Side-chain edits in a minibinder for L-dopachrome isomerase

The starting design is a 90-residue helical minibinder that lays its second and third helices against L-dopachrome isomerase from Peronosporaceae. Every structure and binding outcome here is computed, with none measured in the laboratory.

Target sequence: MPYASVTSNVARCSVDYSAASTAIAETLEESLGFPAQFMMVELNLDVPMILGLNDEPTAYAQVRCIGRIDAERNPKTIAALTKTISEHLKVPAERVYVVLESVKVGNWGANGTTVIPPTN

Starting binder sequence: GEGDEGYTEEDLRREAERIAREQMQAAQRRQYGSGRMSKLMRLRLLVMVYIILADLYGEEPRYKRMARTFERLADEAFRELMEEERRERQ

Helix 2 runs along a mostly nonpolar stretch of target loops, from P35 and F38 past F34 to I66, V105 and I116. Helix 3 brings acidic side chains to target R68 and R73 and nonpolar ones to target E29 through P35. All edits are in the binder, and each variant is made from and compared with the best design so far, called the parent sequence.

The first variant combines I51R, E59D and F78V. I51 lies against target F34 and R68, E59 forms a salt bridge with target K104, and F78 covers target E29, G33 and F34. This binder is predicted to underperform the parent sequence by a wide margin. No reliable pose emerges. Plausibly, arginine is repelled by target R68 and valine leaves F34 uncovered, but the effects cannot be separated.

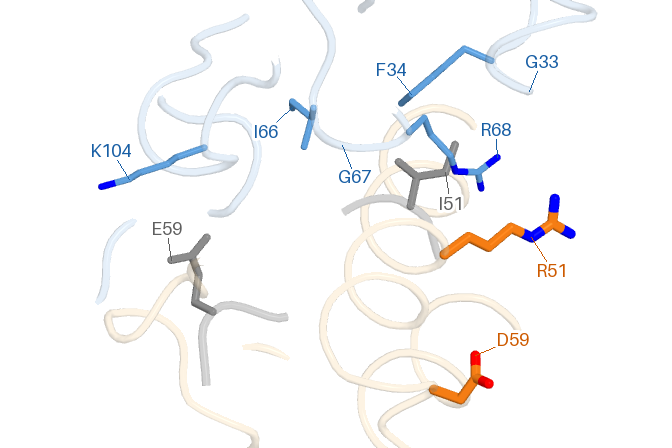
I51R and E59D near target F34, R68 and K104, with old side chains gray, new ones orange and target residues blue. These views use one predicted model apiece and draw its polar contacts as dashes; the text goes by what most predictions agree on, which may be fewer bonds.

Next come R44K, L45K and D75V. R44 rests on target P35, Q37 and F38 and hydrogen-bonds to Q37, L45 touches target F38, and D75 pairs with target R68 and R73. Predicted binding drops sharply, and the binder cannot be placed with confidence. Lysine beside an aromatic ring and valine in place of a salt-bridging acid are both possible causes.

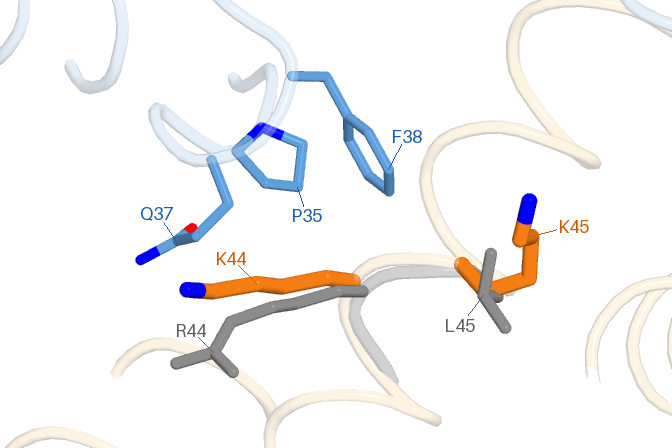
R44K and L45K, laid onto the parent's pose, beside target P35, Q37 and F38.

L56Q and D75E alter a leucine that grazes target V105 and the aspartate paired with target R68 and R73. The modelled interaction keeps about the strength of the parent sequence, which stays in place. E75 retains both salt bridges and Q56 settles against V105, while binder D55 and E59 lose their packing on target I66 and K104. The flexible arginines seem to accept either length of acid.

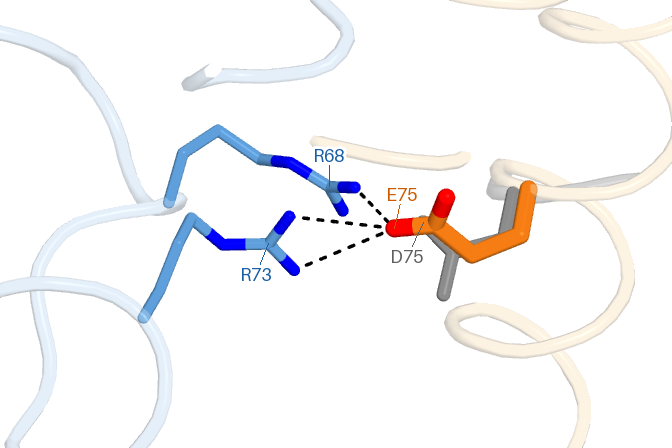
D75E with target R68 and R73.

R44Q and M48F change the arginine bonded to target Q37 and a methionine nestled among target M1, F34 and F38. This binder is expected to engage the target about as tightly as the parent sequence does, and is not kept. Q44 preserves the packing but loses the hydrogen bond, while F48 also reaches target V115. Binder I52 and L56 gain contact with target I66 and V105, respectively, so extra packing may offset the missing bond.

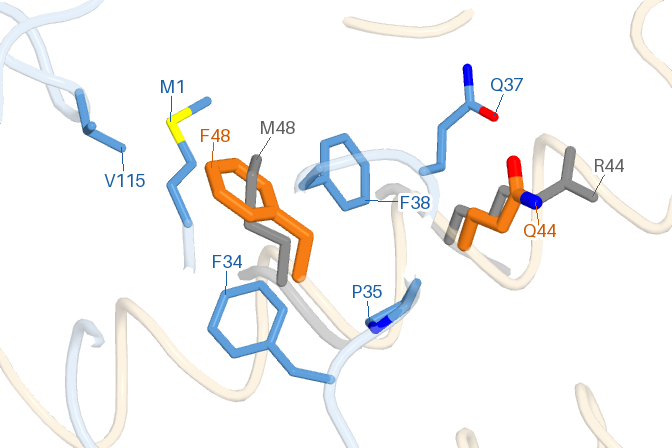
M48F and R44Q among target M1, F34, P35, Q37, F38 and V115.

D55Y replaces an aspartate lying against target I66, and D75P replaces the partner of target R68 and R73. Introduced into the parent sequence, they produce a large loss in predicted binding, with no dependable pose. Proline removes the charge and probably disturbs helix 3, and tyrosine may be too bulky for its site.

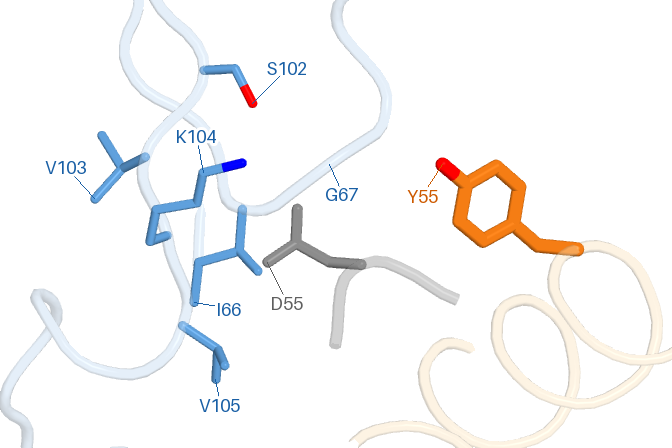
D55Y, laid onto the parent's pose, near target I66, K104 and V105.

The next variant carries Q23L, I52R and E59L. Q23, in helix 1, brushes target V115 through P117, I52 sits on target V105 and I116, and E59 pairs with target K104. The computed binder falls far short of the parent sequence and finds no convincing placement. Burying arginine among aliphatic side chains is a likely cost, though a salt bridge is removed too.

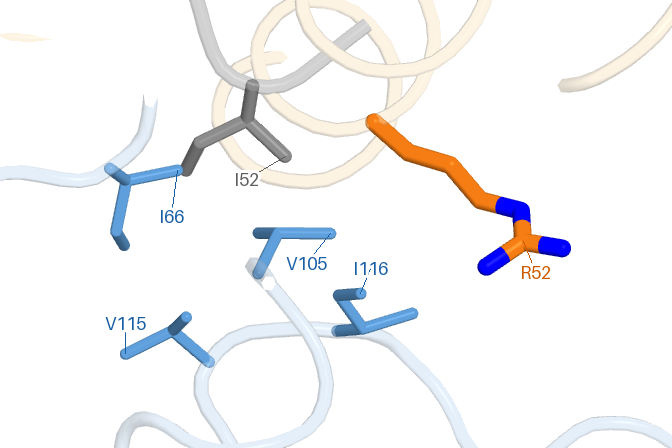
I52R facing target I66, V105, V115 and I116.

L45F and I52L change the residues resting on target F38 and on target V105 and I116, respectively. With these edits, predicted binding rises, and the variant becomes the parent sequence. F45 stays on F38, and L52 now also reaches target I66 and V115. Binder D55 and L56 close onto V105, and Q23 hydrogen-bonds to the backbone of V115. Leucine branches farther from the backbone than isoleucine and may fit this patch better, while phenylalanine offers F38 a broader face. Either edit could be responsible.

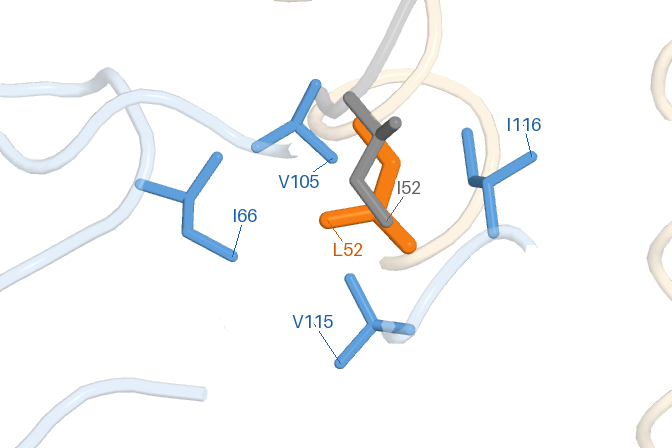
I52L among target I66, V105, V115 and I116.

A27E, L56H and E88A follow. Of the old residues, only L56 has a steady target contact, with V105. The modelled interaction loses strength against the parent sequence. H56 touches target I116 instead, and E27 and A88 remain out of contact. A polar ring may suit this nonpolar surface poorly, although the other edits could affect the binder's own helices.

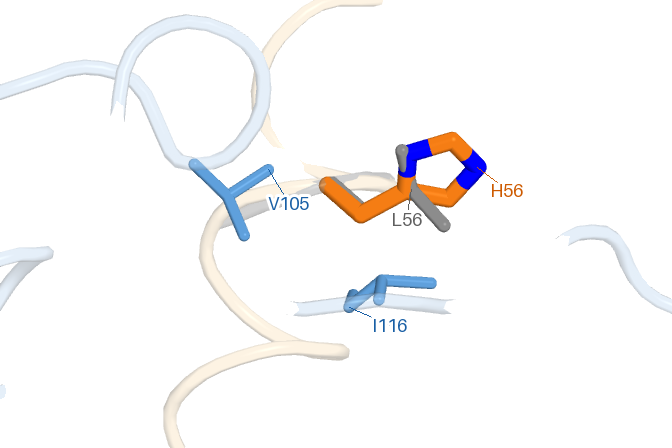
L56H beside target V105 and I116.

V47S, L56F and D75A alter the contacts with target P35, target V105 and target R68 and R73, in that order. This binder is predicted to engage the target less tightly than the parent sequence does. S47 still meets P35 and F56 spans V105 and I116, but A75 only skims R68. The lost salt bridges probably outweigh any added packing.

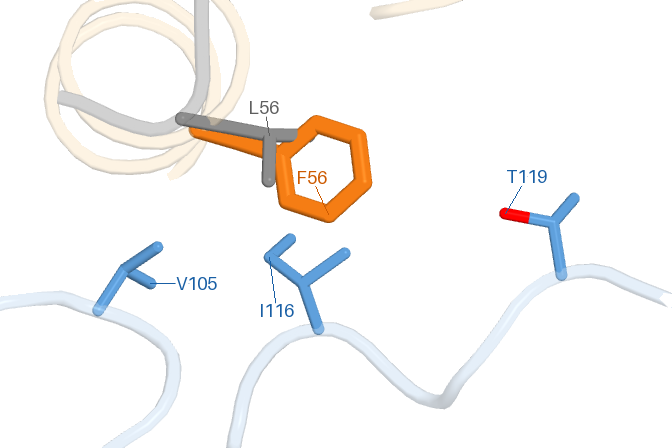
L56F near target V105, I116 and T119.

F45L restores the original residue on target F38, L56E changes the one on target V105, and F78W enlarges the ring over target E29, G33 and F34. Together they produce a loss in computed binding. The earlier contacts persist and W78 adds target P35, so contacts alone do not explain the result. A smaller side chain on F38 or a charge against V105 may contribute.

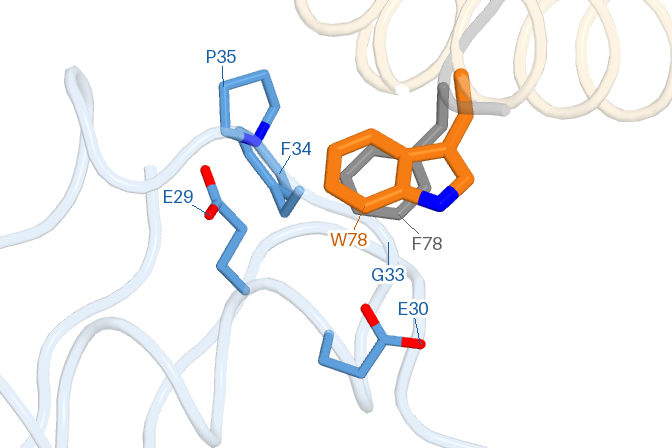
F78W over target E29, E30, G33, F34 and P35.

In R44M, E71A and F78E, the old residues hydrogen-bond to target Q37, pair with target R68 and R73, and cover target E29 through F34, respectively. The binder bearing these edits is predicted to do far worse than the parent sequence, and its pose is uncertain. The edits remove polar partners and would put an acid near target E29, any of which could matter.

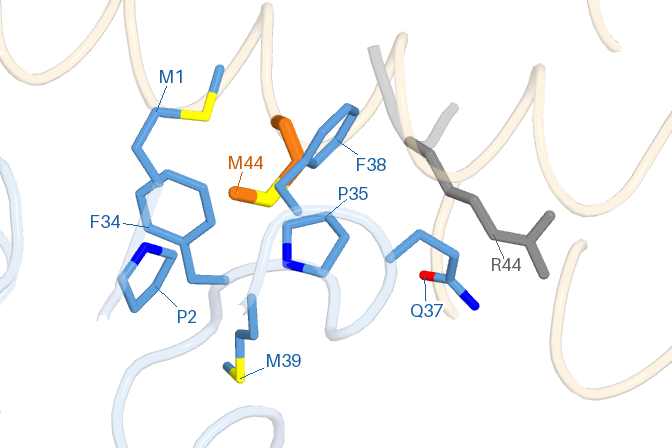
R44M, laid onto the parent's pose, near target P35, Q37 and F38.

E5Q, in a loop, and E22Y, in helix 1, change residues with no lasting target contact. Expected binding stays about level, and the parent sequence is retained. Neither new side chain engages the target, which likely explains the indifference.

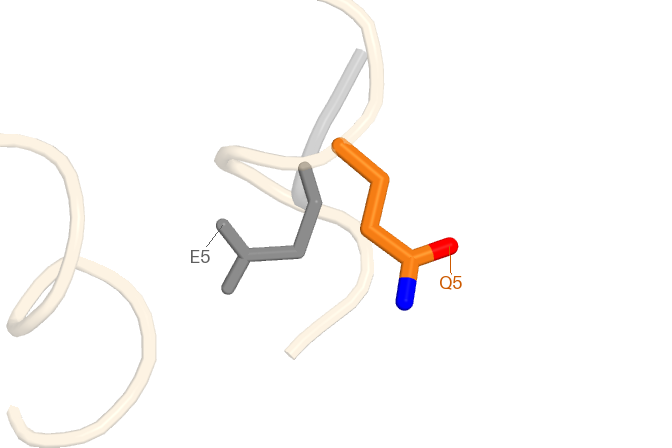
E5Q, with no target residue close enough to be drawn.

Another variant joins I19V, Q23H and M82K. I19 has no steady target contact, Q23 hydrogen-bonds to the backbone of target V115, and M82 leans on target E29. The modelled interaction gains strength, and all three edits pass into the parent sequence. V19 stays clear of the target, H23 keeps the hydrogen bond, and K82 forms a salt bridge with E29. That charge pairing is the most evident explanation, though it is not tested alone.

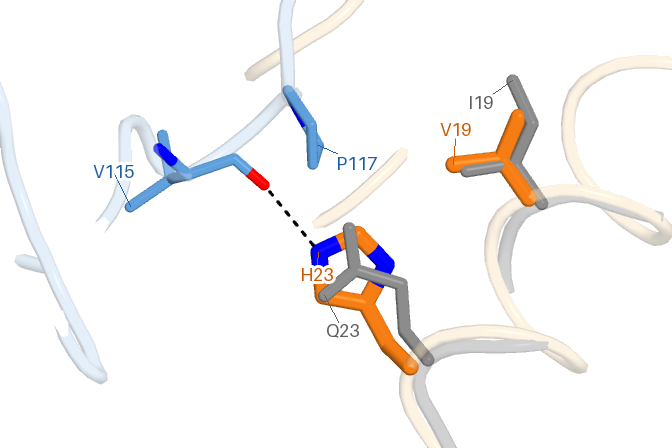
Q23H and I19V, with target V115 and P117.

E71W and L81W replace an acid that pairs with target R68 and R73 while lying near target D70, and a leucine on target P35. This binder is expected to hold the target less tightly than the parent sequence does. W71 lies on target G67 and R68 without the salt bridges, W81 touches target E29 and P35, and binder R44 slips off target F38. Bulk appears to be a poor substitute for charge beside the arginines.

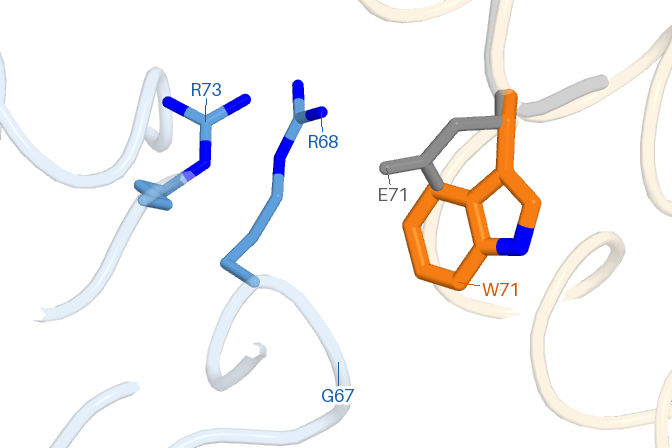
E71W beside target G67, R68 and R73.

H23Y and V47L change the residue bonded to the backbone of target V115 and a valine on target P35. They produce no clear net change in predicted binding and are not carried forward. Y23 keeps the bond and L47 stays on P35, although binder L81 loses its contact there. Both sites seem to tolerate a larger side chain of similar character.

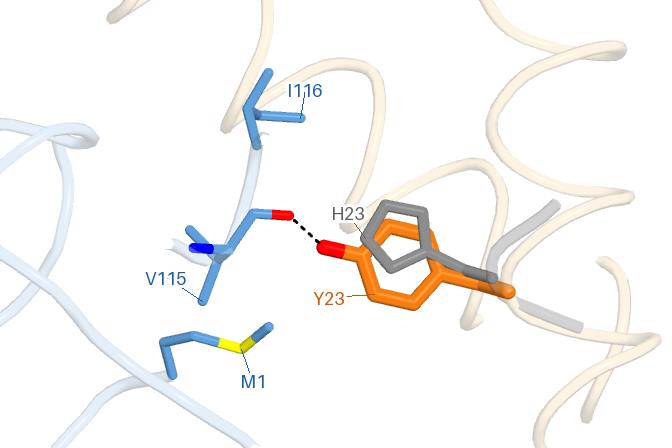
H23Y near target M1, V115 and I116.

F45Y and V47T each introduce a hydroxyl group, where the old residues rest on target F38 and P35, respectively. This binder is predicted to underperform the parent sequence greatly, and no trustworthy pose is found. Burying unpaired hydroxyls may be costly. Serine at 47 earlier left the pose intact, which casts some suspicion on Y45 without isolating it.

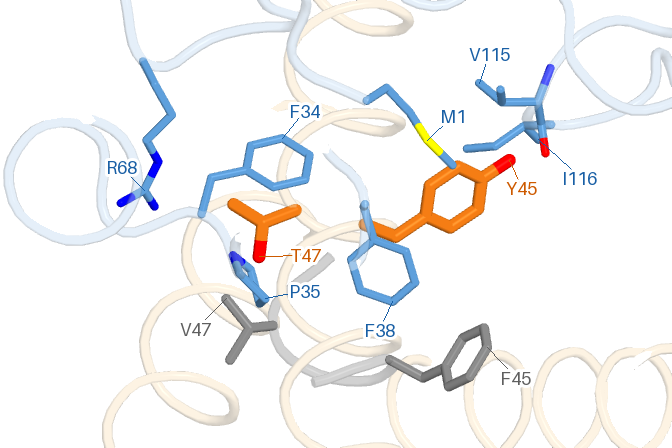
F45Y and V47T, laid onto the parent's pose, near target F34, P35 and F38.

The best design overall carries I19V, Q23H, L45F, I52L and M82K. It is predicted to bind better than the starting design, with a confidently modelled interface.

Final binder sequence: GEGDEGYTEEDLRREAERVAREHMQAAQRRQYGSGRMSKLMRLRFLVMVYILLADLYGEEPRYKRMARTFERLADEAFRELKEEERRERQ

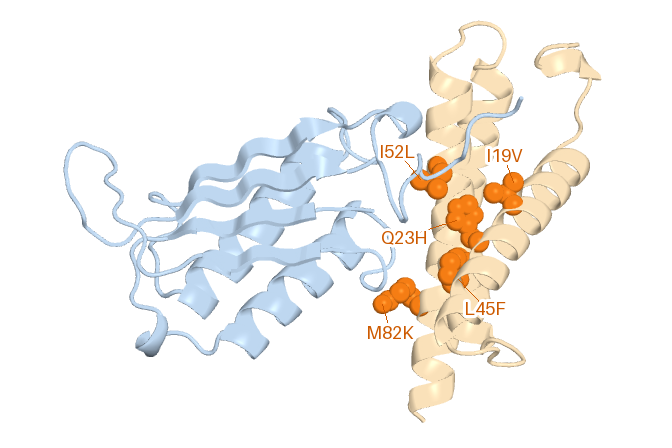
The final complex, with the target pale blue, the binder pale orange and side chains that differ from the start as orange spheres.

For this target, the predictions favor a nonpolar face on helix 2: F45 on target F38, valine or leucine at 47 on P35, methionine or perhaps phenylalanine at 48 between M1, F34 and F38, I51 on F34, and leucines at 52 and 56 on the patch around V105 and I116. Binder F78 and L81 extend this cover over target G33 and P35. Around it, the predictions favor matched polar partners: acids at 71 and 75 for target R68 and R73, lysine at 82 for E29, R44 for Q37, and hydrogen bonds from 23 and 55 to the backbone of target V115 and V105.

The predictions disfavor charges or hydroxyls on the nonpolar face, loss of either acid at 71 or 75, a small or acidic residue at 78, and proline within helix 3. Because every variant combines edits, these preferences are inferred from patterns across variants and remain uncertain for any single position.